# A nanobody against a bacterial methyltransferase

The chemical problem at this site was to cover greasy and aromatic side chains while satisfying nearby acids and histidines, which give up water at a cost. The target was a bacterial class I SAM-dependent methyltransferase, and the binder a nanobody. All structures and outcomes here were computed, with no measurements behind them.

Target sequence: MSNLNKKKEYFEKFLSRIENKNLKKLWEEDSHFKEKFFDYIYEDLLEIENPNILEFGVHAGFSTSIFLDVCKINNGKLFSVDVVDFSKSFDDPNWNFIQSRDDNFPMIEKNIPEKVDVILIDTLHKPKHVEKILYHYYPRLKKNGLIIIDDISWLYYTLNGARDNFFIEINNKETFYKLIEIFNSNMNNITLEFNFAHSGVCKIRKKSDLNLNISKKIKSREFSLKNLVKKILRK

Starting binder, the first incumbent: QVQLVESGGGLVQAGDSLRLSCAASGRTAGITTMGWFRQAPGKERERVASIYPFFDVTDYADSVKGRFTISRDNAKRTLYLQMNTLKPEDTAVYYCAAEDAYRRDYWGQGTQVTVSS

Structure prediction before any mutation:
């Protein structure tokens, strides 16, 4: 059977299990989050037995609903962190809500397992903040575990032209380039993958137990004076 | 595309109450968060209250907890901020805001609230 039919079956079964009517309706009407997030990560998550999942950011509950579904199927646990008290938003025995800032490391760490299989970063979409959270929690990620980082594309916001979204555009773009810098300093230890559907998502897989190297600016010979002249003359 | 228009601002005395309204129009399906922000002269814009309609969750800045109440009327597509026990420190331009599922922000033009001592 085709990959498309399999994804359709997974999504239809997932939808049938959503109890919140407003969230279910939003999933049914919003094909963009299905393409960006569900179709991109759901099958990878299903391959993990007894997953421990750490989620930074609940908000509308899109990612939360995916993770809880996976945890129900695979006997896993979800640990969600948000500054807003969403503790009553889901009634699920596999769900552990922690009301906290994502940078209150002692509060969060006393309430999660020593190792996790999946980390979602979906709180403050600024490059320095994303880097801070990623580097702090990377040692808690199991080898072959996943880090998922939401909202890494500026292209959606550029084409729509809304003035109020200008800082989201810039922050997403700078976060994208920061993730490339992190990858360049850690090529042997992680993978890096982007899905640019809509506002975009990043997927990082941990390949070794070595600590991450501090990210460094990417040096290119094109920025020397000589090579800038050559680049101009190429036209 | 979502358009937001605030109303209900004005000049009041300390201790008074005031109710702000925000009329939403356009494509409001898919709005995941609505809220009120304020900006006093010379200060940065700050969040006052938020509502997360899919879960009926509300959240407030510490400075307004117990005094302000955010609510909505879905039939009228209207967001409210009930402000009780107003203080001079609440003087600001109040903005209605919404965020959709793609992190696009929509802002009203603002309404002035002035609280005299």
């Amino acid at each position: 059977m085709s990959n498309l039919n399999k994804k359709k079956e997974y999504f239809e079964k997932f939808l049938s299990r959503i109890e919140n009517k407003n969230l279910k309706k939003l999933w049914e009407e919003d094909s963009h989050f299905k393409e960006k997030f569900f179709d991109y990560i759901y099958e990878d998550l299903l391959e993990i037995e007894n997953p421990n999942i750490l989620e930074f950011g609940v908000h509308a509950g899109f990612s939360t609903s995916i993770f809880l579904d996976v945890c129900k199927i695979n006997n896993g646990k979800l640990f969600s962190v948000d500054v807003v008290d969403f503790s009553k938003s889901f009634d699920d025995p596999n769900w552990n809500f922690i009301q906290s800032r994502d940078d209150n490391f002692p509060m969060i760490e006393k309430n999660i397992p020593e190792k996790v299989d999946v980390i979602l970063i979906d709180t403050l979409h600024k490059p320095k903040h994303v880097e801070k959270i990623l580097y702090h929690y990377y040692p808690r990620l199991k080898k072959n575990g996943l880090i998922i980082i939401d909202d890494i594309s500026w292209l959606y916001y550029t084409l729509n032209g809304a003035r109020d979204n200008f800082f989201i555009e810039i922050n997403n773009k700078e976060t994208f380039y920061k993730l490339i810098e992190i990858f360049n300093s850690n090529m042997n230890n992680i993978t890096l993958e982007f899905n640019f559907a809509h506002s975009g998502v990043c997927k990082i897989r941990k390949k070794s137990d070595l600590n991450l190297n501090i990210s460094k600016k990417i040096k290119s010979r094109e920025f020397s004076l000589k090579n800038l002249v050559k680049k101009i003359l190429r036209k | 595309q979502v358009q937001l228009v605030e109303s209900g601002g004005g000049l009041v005395q300390a201790g008074d109450s005031l109710r702000l309204s925000c009329a939403a129009s356009g494509r409001t399906a898919g709005i995941t968060t609505m809220g009120w922000f304020r900006q006093a002269p010379g200060k940065e814009r700050e969040r006052v209250a938020s509502i997360y309609p899919f879960f009926d969750v509300t959240d407030y800045a510490d400075s307004v907890k117990g005094r302000f109440t955010i609510s909505r009327d879905n039939a009228k597509r209207t967001l409210y901020l009930q402000m009780n026990t107003l203080k001079p420190e609440d003087t600001a331009v109040y903005y209605c805001a919404a965020e959709d599922a793609y992190r696009r922000d929509y802002w009203g033009q603002g309404t002035q609230v002035t609280v005299s001592s």

Step 1. Y52T shortened a binder CDR2 tyrosine that lay against target H59, V84 and F86. Once it was made, the binder was predicted to grip far more loosely than the incumbent. No reliable bound arrangement emerged, perhaps because threonine could not cover the surface the ring had.

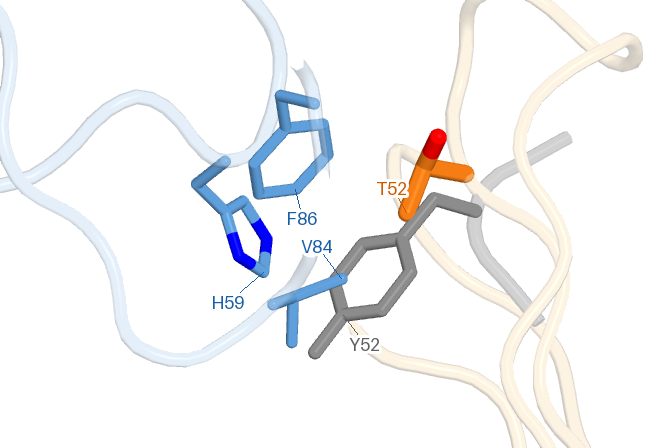
Y52T beside target H59, V84 and F86, with the old side chain gray, the new one orange and target residues blue. The close-ups each come from a single predicted structure, whose polar contacts are dashed; a bond that most other predictions lack is treated as absent in the text.

Step 2. Y52T was combined with Y102D and D105E in CDR3. Binder Y102 had hydrogen-bonded to target D30 and touched H32, Y156 and H198, while the backbone of D105 bonded to target N165. The set amounted to a large downgrade in predicted binding. T52 reached only target F86, D102 bonded to target H32 and Y156 but lost D30, and E105 merely grazed target N165. Losing Y52 could by itself have explained the result.

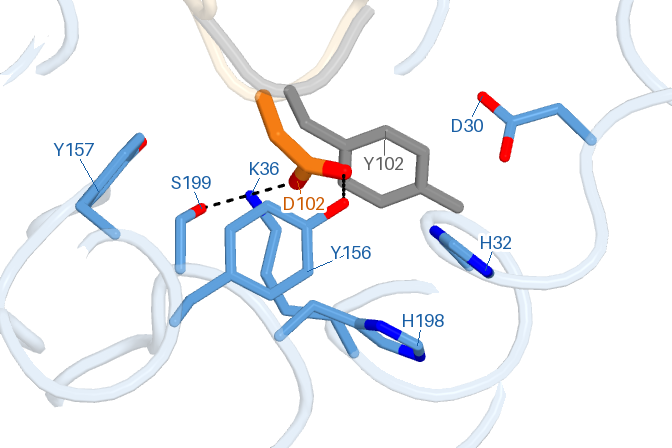
Y102D among target D30, H32, Y156 and Y157.

Step 3. F55L, V57K and E99Y came together. In CDR2, F55 had nestled among target A60, G61, F86, S89 and F90, and V57 against F86; in CDR3, E99 bonded to target H59. Carrying these, the binder formed a weaker modelled interaction than the incumbent. K57 gained a bond to the backbone of target D85, but L55 lost target G61 and Y99 found no lasting partner. The losses apparently outweighed the gain.

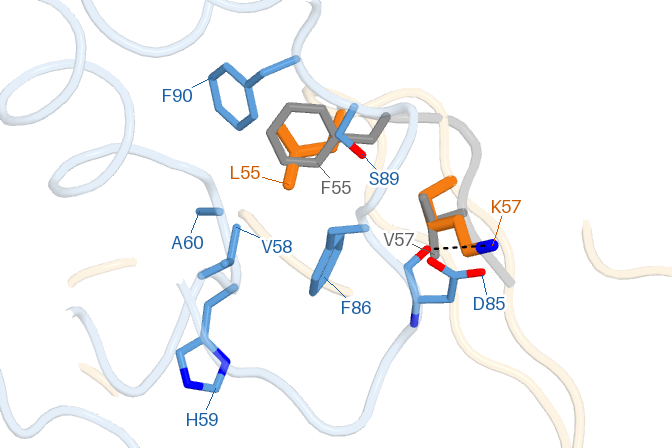
F55L and V57K near target A60, D85, F86 and F90.

Step 4. R104L replaced a CDR3 arginine resting on target Y156, Y157 and N165. Predicted affinity turned out essentially unchanged, and the incumbent stayed. Leucine kept only target Y157, and binder E99 lost its bond to target H59, suggesting that the missing contacts contributed little.

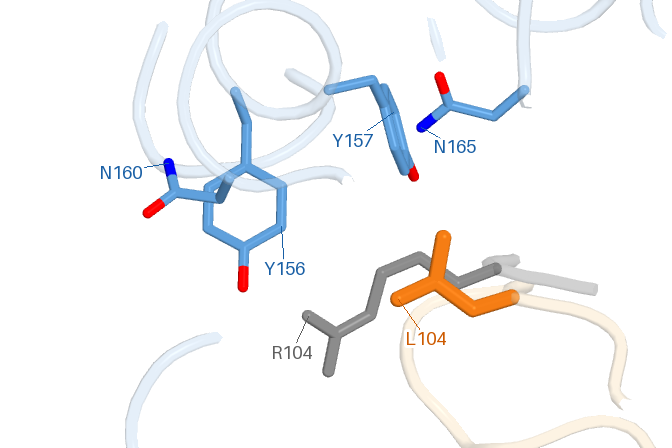
R104L beside target Y156, Y157 and N165.

Step 5. Y102W enlarged the CDR3 ring that bonded to target D30 and met H32, Y156 and H198. The variant's affinity was estimated to be higher, and it became the incumbent. Tryptophan retained only target H32, while the backbone bond to target Y157 passed to binder R103. These sparser contacts did not explain the gain.

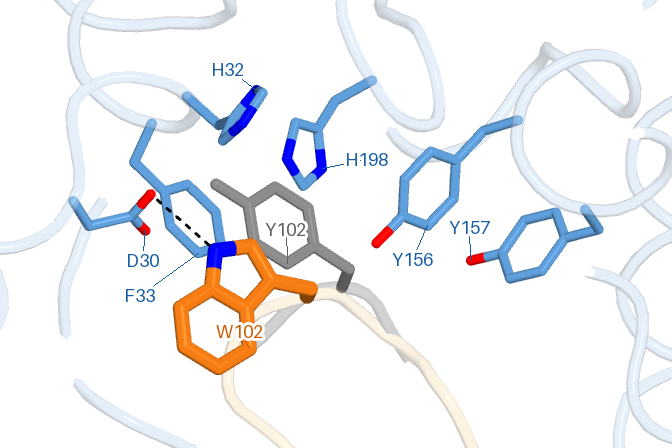
Y102W among target D30, H32, Y156 and H198.

Step 6. The binder was changed by A101P, at a CDR3 alanine then touching target L26 and F62. What followed was a predicted impairment of binding. Proline kept F62 but lost L26, and its constrained backbone may have shifted the loop unfavorably.

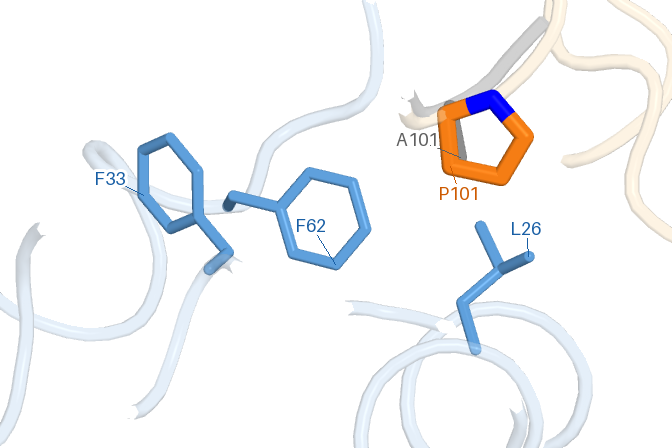
A101P beside target L26, F33 and F62.

Step 7. Y52R put a flexible cation in place of the ring covering target H59, V84 and F86. With it, the binder was expected to hold far more loosely than the incumbent. The complex could not be placed with confidence. Like threonine, arginine probably made a poor replacement for an aromatic face on this largely nonpolar patch.

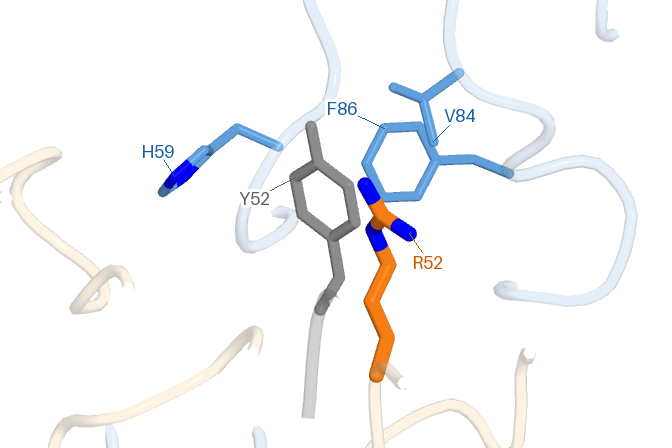
Y52R beside target H59, V84 and F86.

Step 8. A101I added branched bulk where alanine met target L26 and F62. This was a downgrade to computed binding. Isoleucine kept both neighbors and added target S31, so the contacts alone gave no explanation; crowding was one possibility.

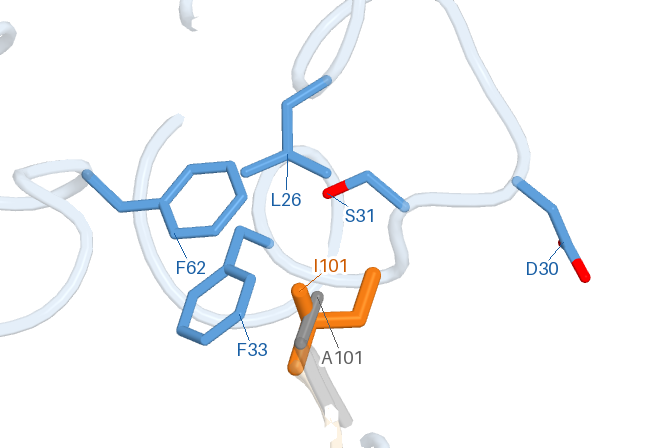
A101I near target L26, S31 and F62.

Step 9. G30R and T32V in CDR1 accompanied W102H. Binder G30 had lacked a stable partner, T32 touched target A60, and W102 touched target H32. Carrying all three, the binder formed a stronger predicted interaction and became the incumbent. R30 made a salt bridge with target D30, and V32 stayed on target A60. H102 hydrogen-bonded to target D30, kept H32, and bonded through its backbone to Y156. Satisfying that acid plausibly helped, although no substitution was tested alone.

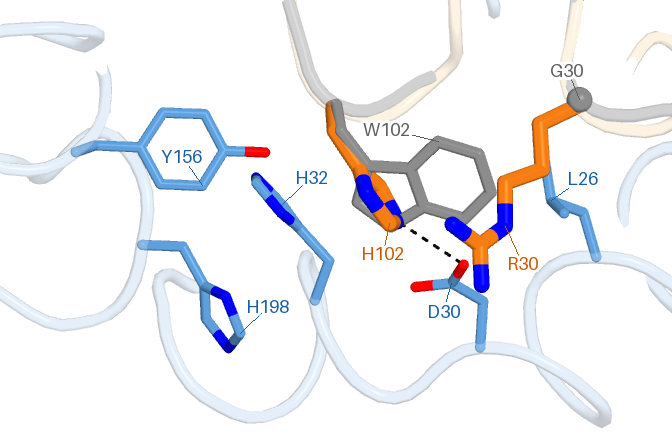
W102H and G30R around target D30, H32 and Y156.

Step 10. A101P was tried on the new incumbent, whose alanine still met target L26 and F62. Predicted affinity turned out lower. Proline kept both contacts this time, but binder residues 102 to 104 lost their existing hydrogen bonds to target Y156 and Y157, with H102 switching to Y157. That again suggested a disturbed loop.

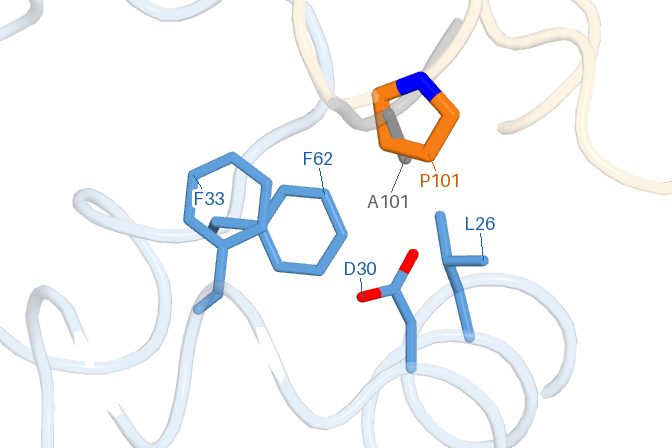
A101P near target L26, D30 and F62.

Step 11. T33K in CDR1 joined R104V and Y106K in CDR3. Binder T33 had bonded to target H59 and R104 to target Y156, while Y106 brushed target D164. Affinity was estimated to be close to that of the incumbent, which was retained. K33 only skimmed target H59, V104 met target R163, and K106 had no consistent contact. These positions seemed tolerant, though opposing effects could have cancelled.

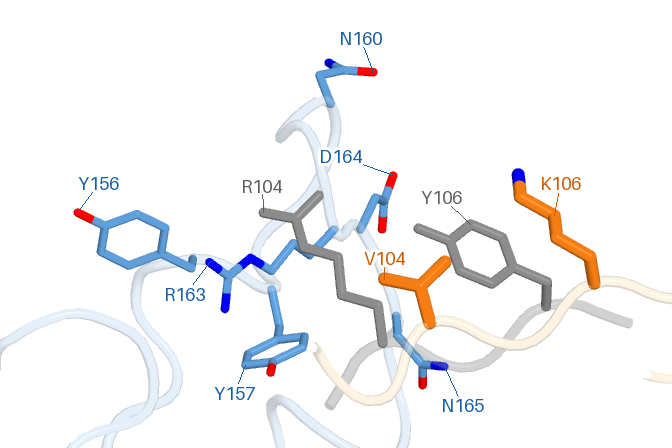
R104V and Y106K near target Y156, R163 and D164.

Step 12. The binder was changed by F54Y, R103Y and R104H. In CDR2, F54 had lain on target N22, L23 and L26; in CDR3, R103 formed a salt bridge with target D151, and R104 bonded to target Y156. A severe impairment of modelled binding followed. The binder shifted, Y54 lost target L23, and Y103 and H104 met target R163 and A162. Salt bridges to target D151 and D30 vanished, and new ones to R163 evidently did not compensate. Removing R103 was a likely cause, but was not isolated.

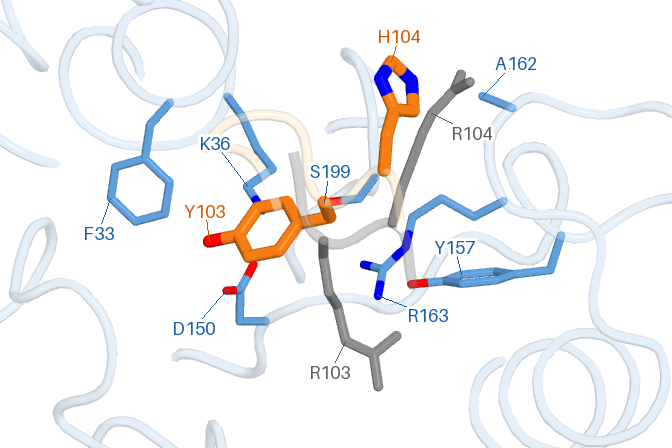
R103Y and R104H near target D150, Y157, A162 and R163.

Step 13. F54I and F55P replaced the CDR2 rings lying against the target's L23 and F86 patches respectively, and Y106P replaced the tyrosine beside target D164. Once these were made, the predicted grip was far looser than the incumbent's. The binder moved, P55 touched only target K88 and S89, and binder T33 and E99 lost their bonds to target H59. As in step 3, losing F55 may have mattered, though either proline could also have distorted the backbone.

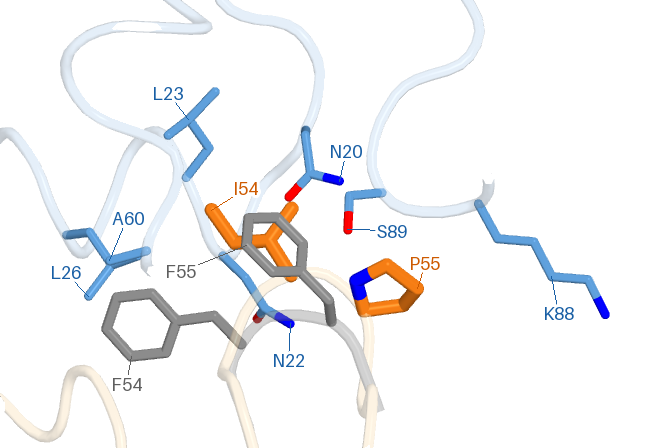
F54I and F55P near target L23, L26, K88 and S89.

Step 14. A29D, F54V and D105L spanned all three loops. Binder A29 had no regular contact, F54 lay on target N22, L23 and L26 with a backbone bond to N20, and D105 met target N165 and I168. The set was a predicted upgrade and was carried forward. V54 kept target N20 and L23 and added a backbone bond to N22. L105 kept the same partners, perhaps suiting nonpolar I168 better. Binder R103 gained a salt bridge to target D122. Together these may have outweighed the like charges brought close, binder D29 to target E29 and binder R103 to target K36.

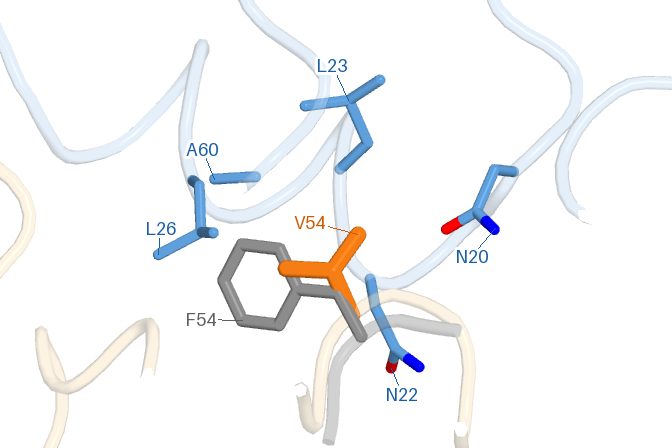
F54V beside target N20, N22, L23 and L26.

That design was the best overall, predicted to bind far better than the start. It carried A29D, G30R, T32V, F54V, Y102H and D105L.

Final binder: QVQLVESGGGLVQAGDSLRLSCAASGRTDRIVTMGWFRQAPGKERERVASIYPVFDVTDYADSVKGRFTISRDNAKRTLYLQMNTLKPEDTAVYYCAAEDAHRRLYWGQGTQVTVSS

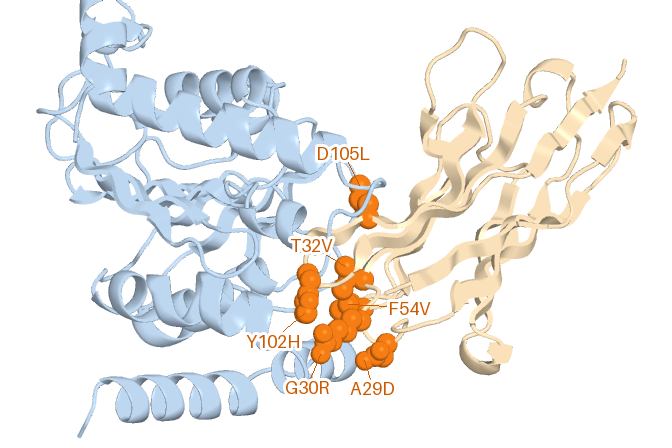
The final complex, with the target pale blue, the binder pale orange and side chains that differ from the start as orange spheres.

So what did this target want? The predictions favored aromatic rings at binder 52 and 55, covering the surface around target F86, with the cleaner evidence for Y52. They favored a small alanine at binder 101 and appeared to favor arginine at 103, which finished among target D122, D150 and D151. At binder 102, tryptophan beat tyrosine, and histidine bonded to target D30 belonged to a better combination still. Valine at binder 32 and 54, leucine at 105 and the new CDR1 charges were favored only within groups, while 104 tolerated a nonpolar replacement. The predictions argued against proline or isoleucine at 101, against giving up the ring at 52, and against combinations that removed F55 or R103.